Biochemist: The target is a bacterial 8-oxo-dGTP diphosphatase: MITVTAAIVFDAAGRILVGLRPVGKRLGGLWEFPGGKLEAGETPEACLARELHEELGVDARVGAFIGESVHTYEFGTIRLVAYEAIVETGEPVPLDHERLDWVLPATLDAVNLTPADRPLLPAILAFAGART

The starting minibinder is: GLSPEEQRRLRDRLAVRFEAAVKRFFARNPHPTRRQAARFFWAALKRLGVPPQFAPHMVRVFKAEEAEHKRRLAQ

Predicted complex (target, then binder):
Amino acid sequence: MITVTAAIVFDAAGRILVGLRPVGKRLGGLWEFPGGKLEAGETPEACLARELHEELGVDARVGAFIGESVHTYEFGTIRLVAYEAIVETGEPVPLDHERLDWVLPATLDAVNLTPADRPLLPAILAFAGART
Amino acid sequence: GLSPEEQRRLRDRLAVRFEAAVKRFFARNPHPTRRQAARFFWAALKRLGVPPQFAPHMVRVFKAEEAEHKRRLAQ
């Protein structure tokens, strides 16, 4: 089982950042919350900050734990752990994604999310609602 | 600030320099890891002084060169 981090990033309008996985990669054409695999000895928070810099070019502070999902694909089982991430410098750029988009929390159910990301929606919606 | 035309000219000049750096990167690293490529990309933008608003353009330059590099390796 592989632990993977996911960042829930809000903009000033309360929209959440999603990234389109590149065509030709595993789960290509599906949307995800940005993040990546933990490396040996890495905390989830350190991993997420590193991945956000590498993938998006932003410096982010990792905030509250939001939730987790365990999903089994044919190629393996993923434990996806989601945190709020607060961008302190930079604007997200899609270095590792085909495209980025900002979506309202209420519309996330219509987004074609990966199977591992989709179960996070109740926790994400609860967290988004509590922010106001 | 710069006019839209002046911004495009600066972007294009920086893109030529960035493209050259990307070609050298793939010449020296034919099979880079994702992390190696990401570190190179951000370091190159910083070294060349690429303004943040041009970063999306430089992503397109990088991905085009990466695709061409992969094609040449497959031949």

Structural biologist: Every structure and binding effect we discuss is computed, not measured.

Biochemist: The first variant has asparagine in place of the binder's Arg34, which rests against target Asp96 and forms a salt bridge with it. Is that favourable for binding?

Structural biologist: It is predicted to be neutral, so the parent sequence, our best so far, stays. Asn34 only grazes target Lys25 and Asp96, which suggests the salt bridge is dispensable here.

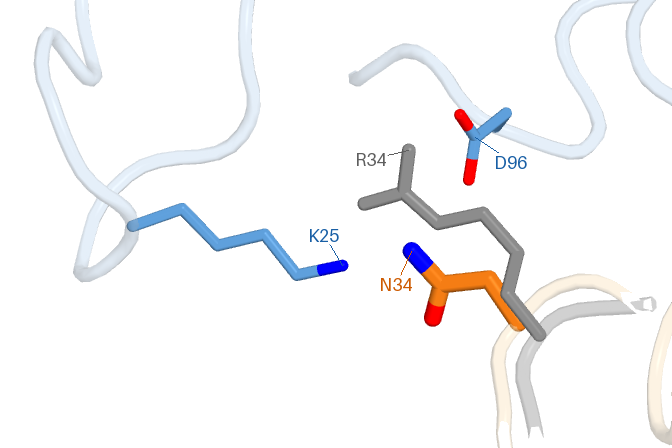
Asparagine (orange) in place of Arg34 (gray), with target Lys25 and Asp96 (blue). Throughout, dashed lines are the polar contacts of just the one model drawn; a bond that most other predictions lack is treated as absent in the text.

Biochemist: Take valine in place of Ala38, which touches target Glu54. Is binding better or worse?

Structural biologist: Worse, by prediction, and no reliable bound structure emerges. Valine branches close to the backbone, which may suit this site in the binder's second helix poorly.

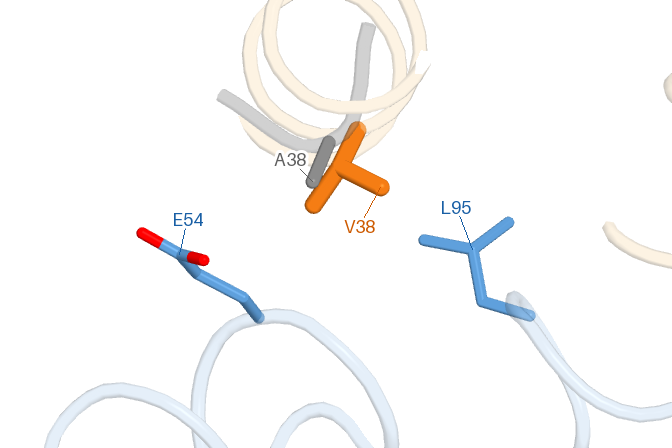
Valine in place of Ala38, with target Glu54 and Leu95.

Biochemist: Lys63, in the binder's third helix, hydrogen-bonds to the backbone of target Pro94 and His97. Does phenylalanine in its place reduce binding?

Structural biologist: Yes, predicted binding falls sharply. The new contacts are uncertain, but a phenyl ring cannot donate those hydrogen bonds, a likely cause.

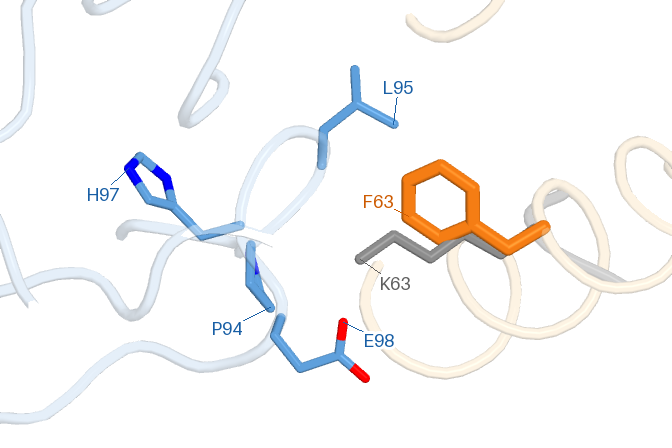
Phenylalanine in place of Lys63, overlaid on the parent pose, with target Pro94, Leu95, His97 and Glu98.

Biochemist: The binder's Arg35 forms salt bridges with target Glu39 and Glu54 and lies against the target's like-charged Arg50. Is serine in its place favourable?

Structural biologist: No, it is computed to be strongly unfavourable, with no dependable pose. Short, uncharged serine presumably leaves those glutamates without their partner.

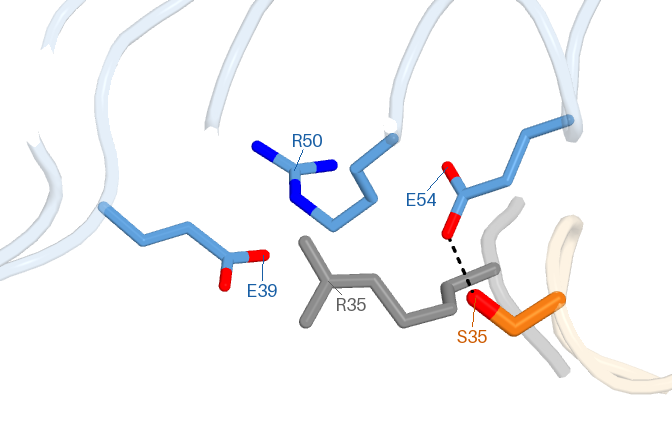
Serine in place of Arg35, with target Glu39, Arg50 and Glu54.

Biochemist: Is tyrosine in place of that same salt-bridging Arg35 better or worse?

Structural biologist: Modelled binding is worse, though the drop is smaller than with serine. Its placement is unresolved, but bulk apparently cannot make up for the charge.

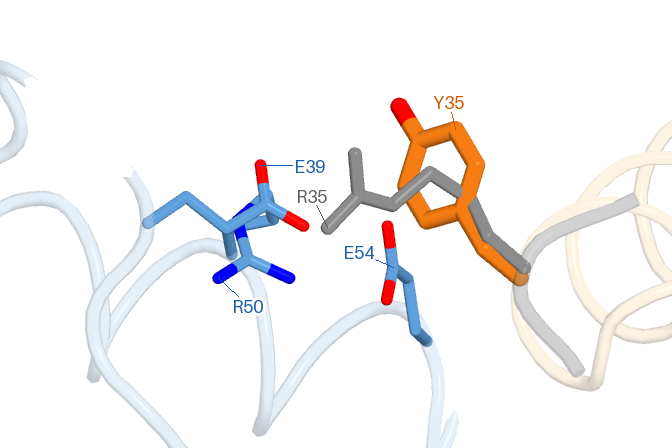
Tyrosine in place of Arg35, overlaid on the parent pose, with target Glu39, Arg50 and Glu54.

Biochemist: Pro56, in the binder's third helix, sits against target Val93. Does serine in its place reduce binding?

Structural biologist: No, predicted binding holds, and the parent sequence stays. Ser56 hardly reaches Val93, while the binder's Val59 now meets it, perhaps compensating.

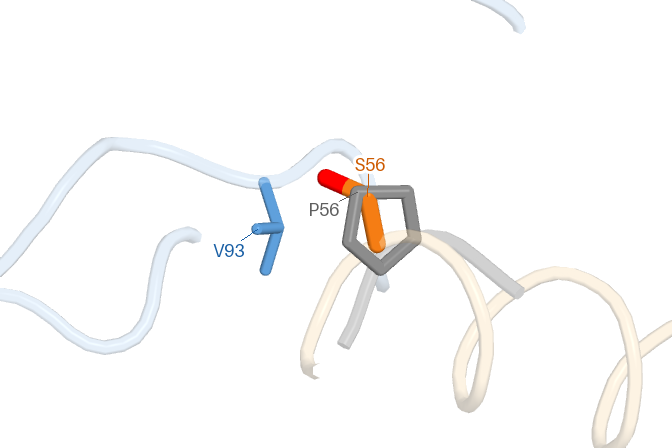
Serine in place of Pro56, with target Val93.

Biochemist: Could you say whether glutamine in place of Arg35, the partner of target Glu39 and Glu54, is favourable?

Structural biologist: It is predicted to be very unfavourable, and yields no trustworthy complex. Glutamine can hydrogen-bond, so polarity without charge seems insufficient.

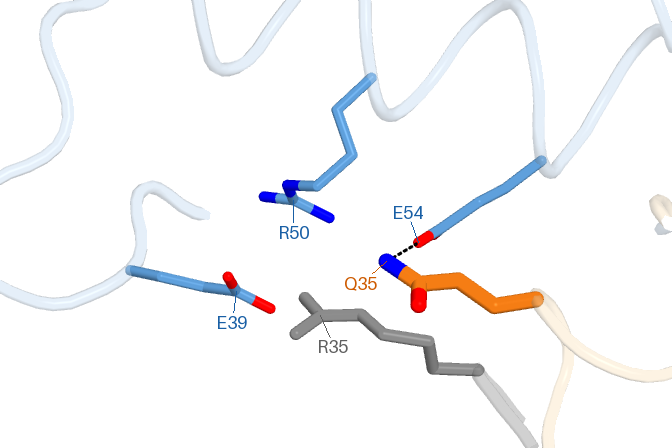
Glutamine in place of Arg35, with target Glu39, Arg50 and Glu54.

Biochemist: What about arginine in place of Pro56, beside target Val93: better or worse?

Structural biologist: Far better in the prediction, and this becomes the parent sequence. Arg56 hydrogen-bonds to the backbone of target Pro92 and lies against Pro94, although the binder's Lys63 loses its bond to target His97. Arginine's length probably lets it reach a loop carbonyl that serine cannot.

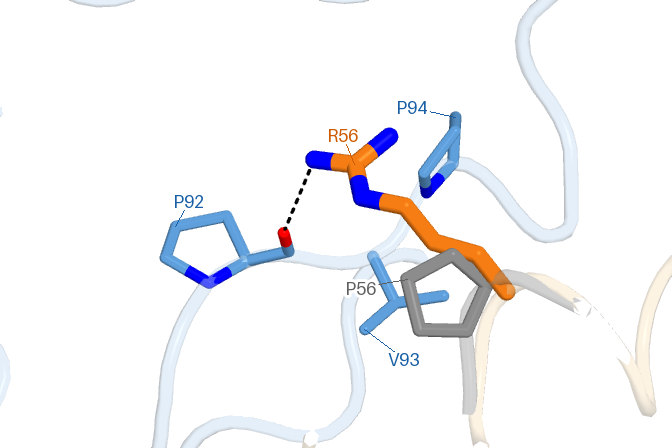
Arginine in place of Pro56, with target Pro92, Val93 and Pro94.

Biochemist: Does tryptophan in place of Val59, which contacts target Leu95, reduce binding?

Structural biologist: Yes, a large loss is expected. Without a reliable pose, I can only infer that the indole is too big to fit against this loop.

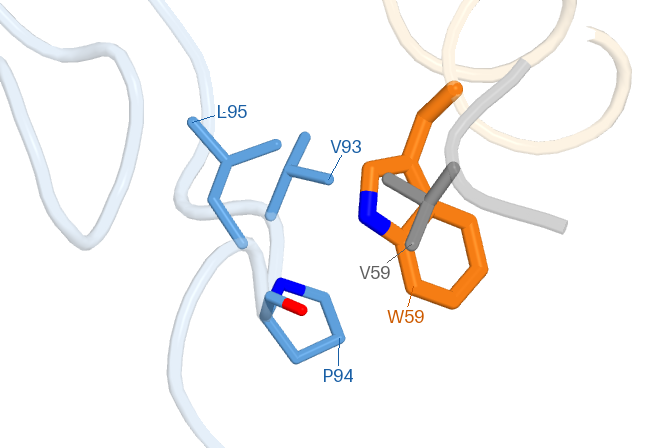
Tryptophan in place of Val59, with target Val93, Pro94 and Leu95.

Biochemist: With Arg56 present, the binder's Arg35 still pairs with target Glu39 and Glu54. Is glutamine in its place favourable in this background?

Structural biologist: No, predicted binding is again far worse, and the pose uncertain. Arg56 apparently cannot cover for the missing charge.

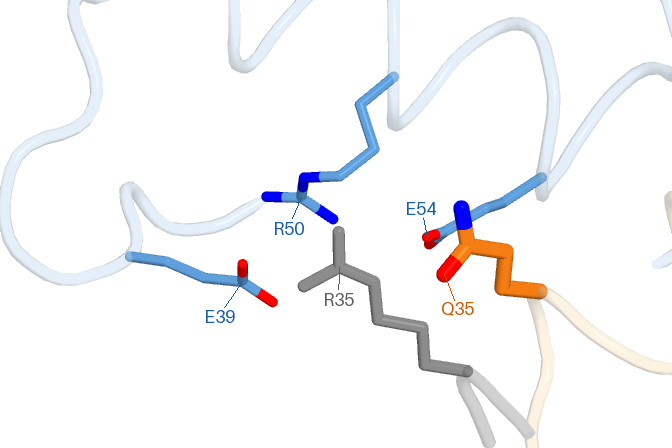
Glutamine in place of Arg35, with target Glu39, Arg50 and Glu54.

Biochemist: The binder's Arg34 now forms salt bridges with target Glu51, Glu54 and Asp96. Is proline in its place better or worse?

Structural biologist: Far worse, as modelled, with no clear binding arrangement. Asparagine is tolerated in the starting sequence, so I suspect proline distorts the helix, though there are also more salt bridges to lose now.

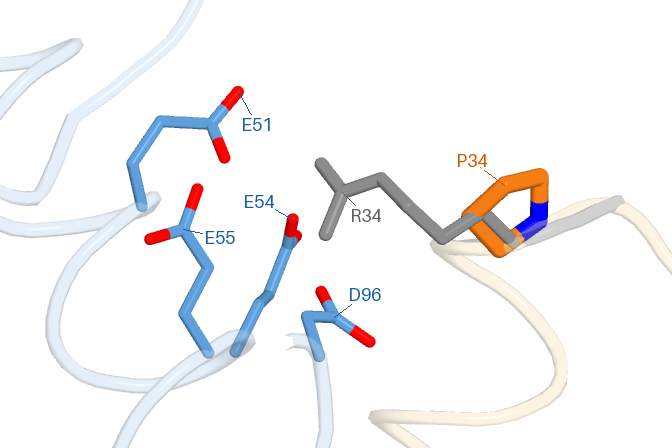
Proline in place of Arg34, overlaid on the parent pose, with target Glu51, Glu54, Glu55 and Asp96.

Biochemist: Does valine in place of Ala55, which touches target Val93, reduce binding?

Structural biologist: Yes, it is predicted to. Val55 keeps that contact, the binder's Arg56 shifts from target Pro94 to Val93, and its Lys63 gains contacts with target Pro94 and Leu95. These changes don't clearly explain the loss.

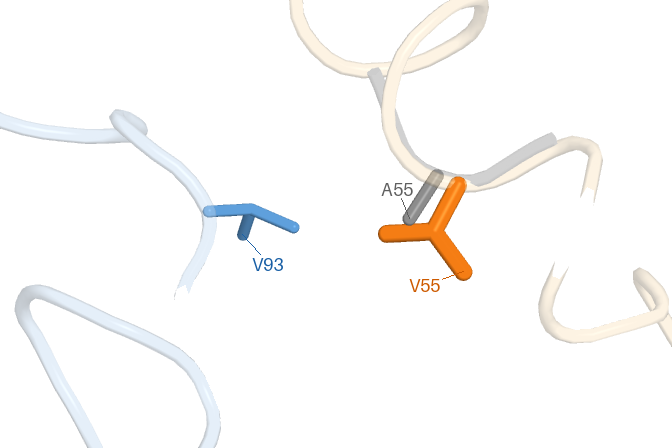
Valine in place of Ala55, with target Val93.

Biochemist: Is lysine in place of Arg35, between target Glu39 and Glu54, a favourable substitution?

Structural biologist: No, the prediction is unfavourable. Lys35 keeps the bridge to Glu39 but loses Glu54, and stays near target Arg50 without packing against it. The binder's Arg34 also loses Glu54. Arginine's broad guanidinium group seems to matter beyond its charge.

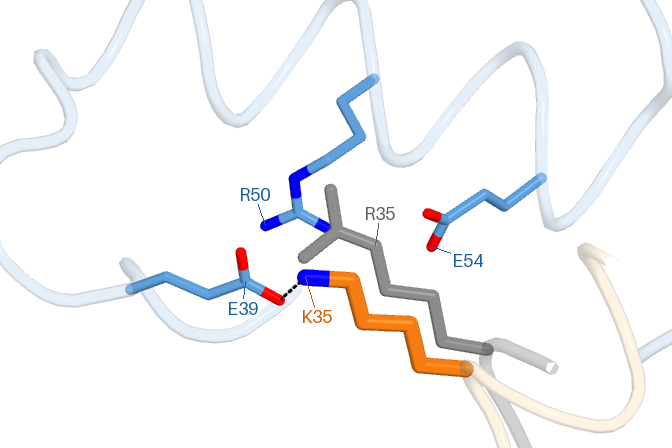
Lysine in place of Arg35, with target Glu39, Arg50 and Glu54.

Biochemist: And tyrosine in place of the glutamate-bridging Arg35, now alongside Arg56: better or worse?

Structural biologist: Computed binding is far worse. No convincing pose appears, but the lost salt bridges are again the likely reason.

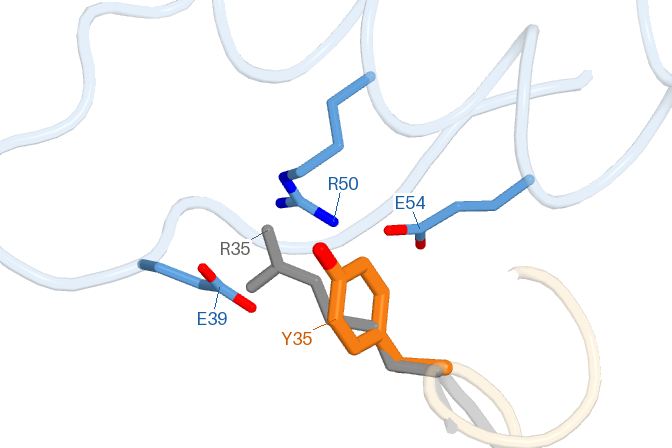
Tyrosine in place of Arg35, overlaid on the parent pose, with target Glu39, Arg50 and Glu54.

Biochemist: The binder's Trp42 hydrogen-bonds to the backbone of target His53 and Glu54, and nestles among His53, Leu56, Gly57, Val93 and Leu95. Does histidine in its place reduce binding?

Structural biologist: Yes, the predicted loss is large, and the geometry unresolved. The smaller ring probably cannot span the target's helix and loop as tryptophan does.

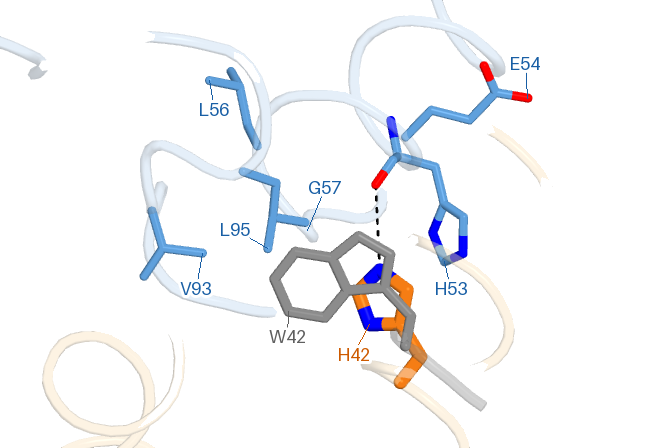
Histidine in place of Trp42, with target His53, Glu54, Leu56, Gly57, Val93 and Leu95.

Biochemist: Is leucine in place of Ala38, against target Glu54, favourable?

Structural biologist: Yes, modelled binding improves, and Leu38 joins Arg56 in the parent sequence. It touches target Glu54, Glu55, Leu95 and Asp96. The binder's Arg34 trades target Glu54 for Glu55, while its Arg39 takes up Glu54. Leucine branches farther out than valine, which likely gives it reach while suiting the helix.

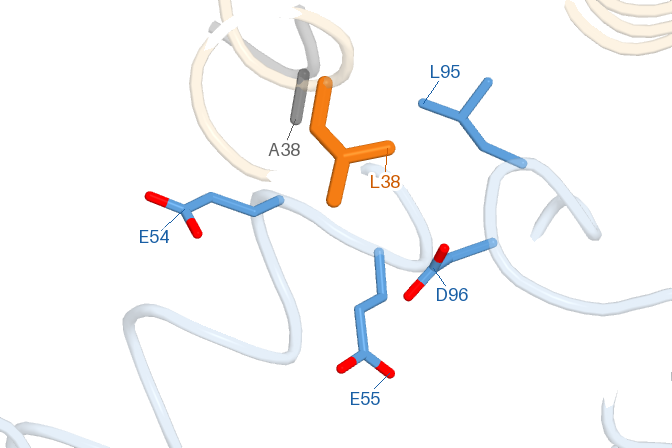
Leucine in place of Ala38, with target Glu54, Glu55, Leu95 and Asp96.

Biochemist: The binder's Ala37 has no consistent contact with the target. Is arginine in its place better or worse?

Structural biologist: Better, by prediction, so Arg37 is carried forward too. It forms a salt bridge with target Asp96, and the binder's Val59 gains contact with target Pro94. The new charge pair plausibly outweighs losses elsewhere, including the bond from binder Trp42 to target His53.

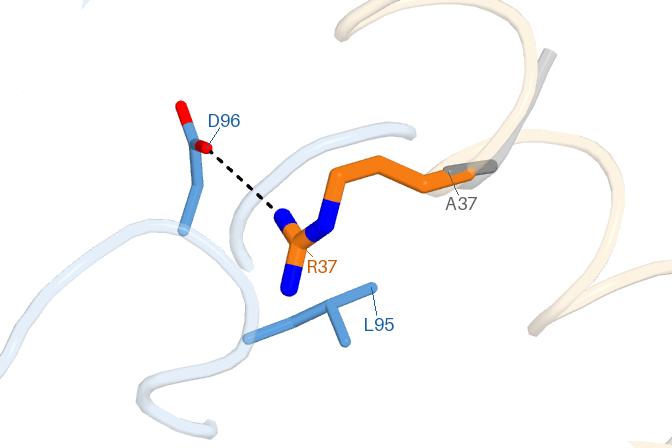
Arginine in place of Ala37, with target Leu95 and Asp96.

Biochemist: Does glutamate in place of the binder's Arg39, now paired with target Glu54, reduce binding?

Structural biologist: Yes, weaker binding is expected. The salt bridge gives way to neighbouring negative charges, which presumably repel.

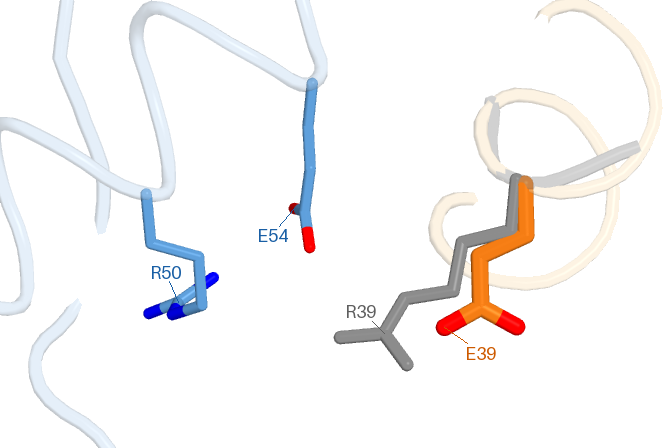
Glutamate in place of Arg39, with target Arg50 and Glu54.

Biochemist: Is tryptophan in place of Arg56, which bonds to the backbone of target Pro92, favourable?

Structural biologist: No, it is predicted to be strongly unfavourable. Trp56 lies against target Val93 and Pro94 but lacks the hydrogen bond, and packing seems a poor replacement.

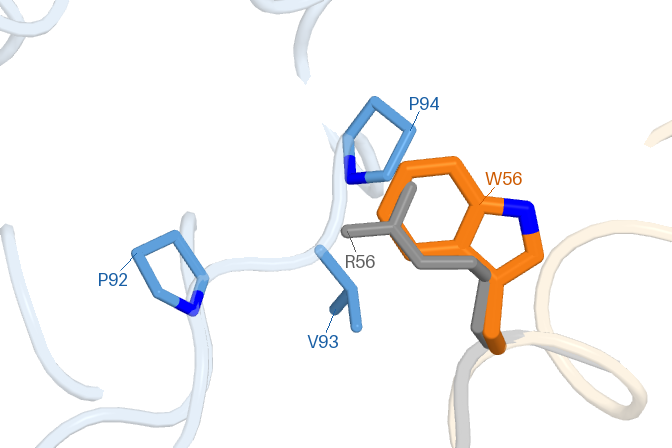
Tryptophan in place of Arg56, with target Pro92, Val93 and Pro94.

Biochemist: Which variant is best overall?

Structural biologist: The one combining Arg37, Leu38 and Arg56, which has a confidently modelled interface and is predicted to bind far better than the start: GLSPEEQRRLRDRLAVRFEAAVKRFFARNPHPTRRQRLRFFWAALKRLGVPPQFARHMVRVFKAEEAEHKRRLAQ

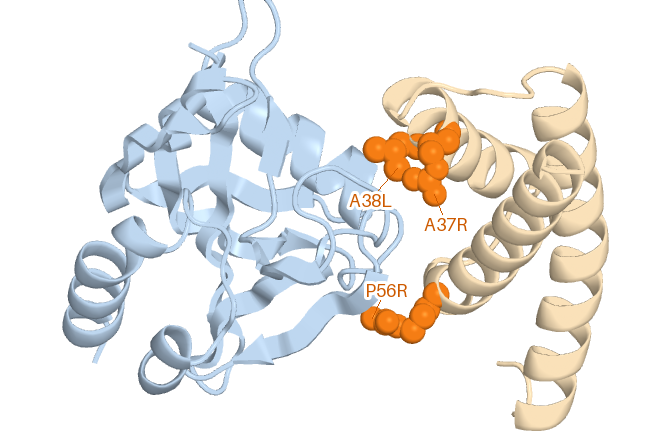
The final complex, with the target pale blue, the binder pale orange, and Arg37, Leu38 and Arg56 as orange spheres.

Biochemist: So what does this target want from a binder?

Structural biologist: The predictions favour arginines along the binder's second helix, facing the target's acidic residues: Arg35 for Glu39, Arg37 for Asp96 and Arg39 for Glu54. Even lysine falls short at position 35, whereas position 34 accepts asparagine, at least in the starting sequence.

They also favour hydrophobic side chains around target Leu95, notably the binder's Leu38, Trp42 and compact Val59. Its Phe41 and Phe62 touch there too, though no variant tests them. In the third helix, the long hydrogen-bond donors Arg56 and Lys63 suit the backbone of the target loop from Pro92 to His97.

The predictions argue against the aromatic replacements at binder positions 35, 56, 59 and 63, valine at 38 or 55, histidine at 42, proline at 34 and a negative charge at 39.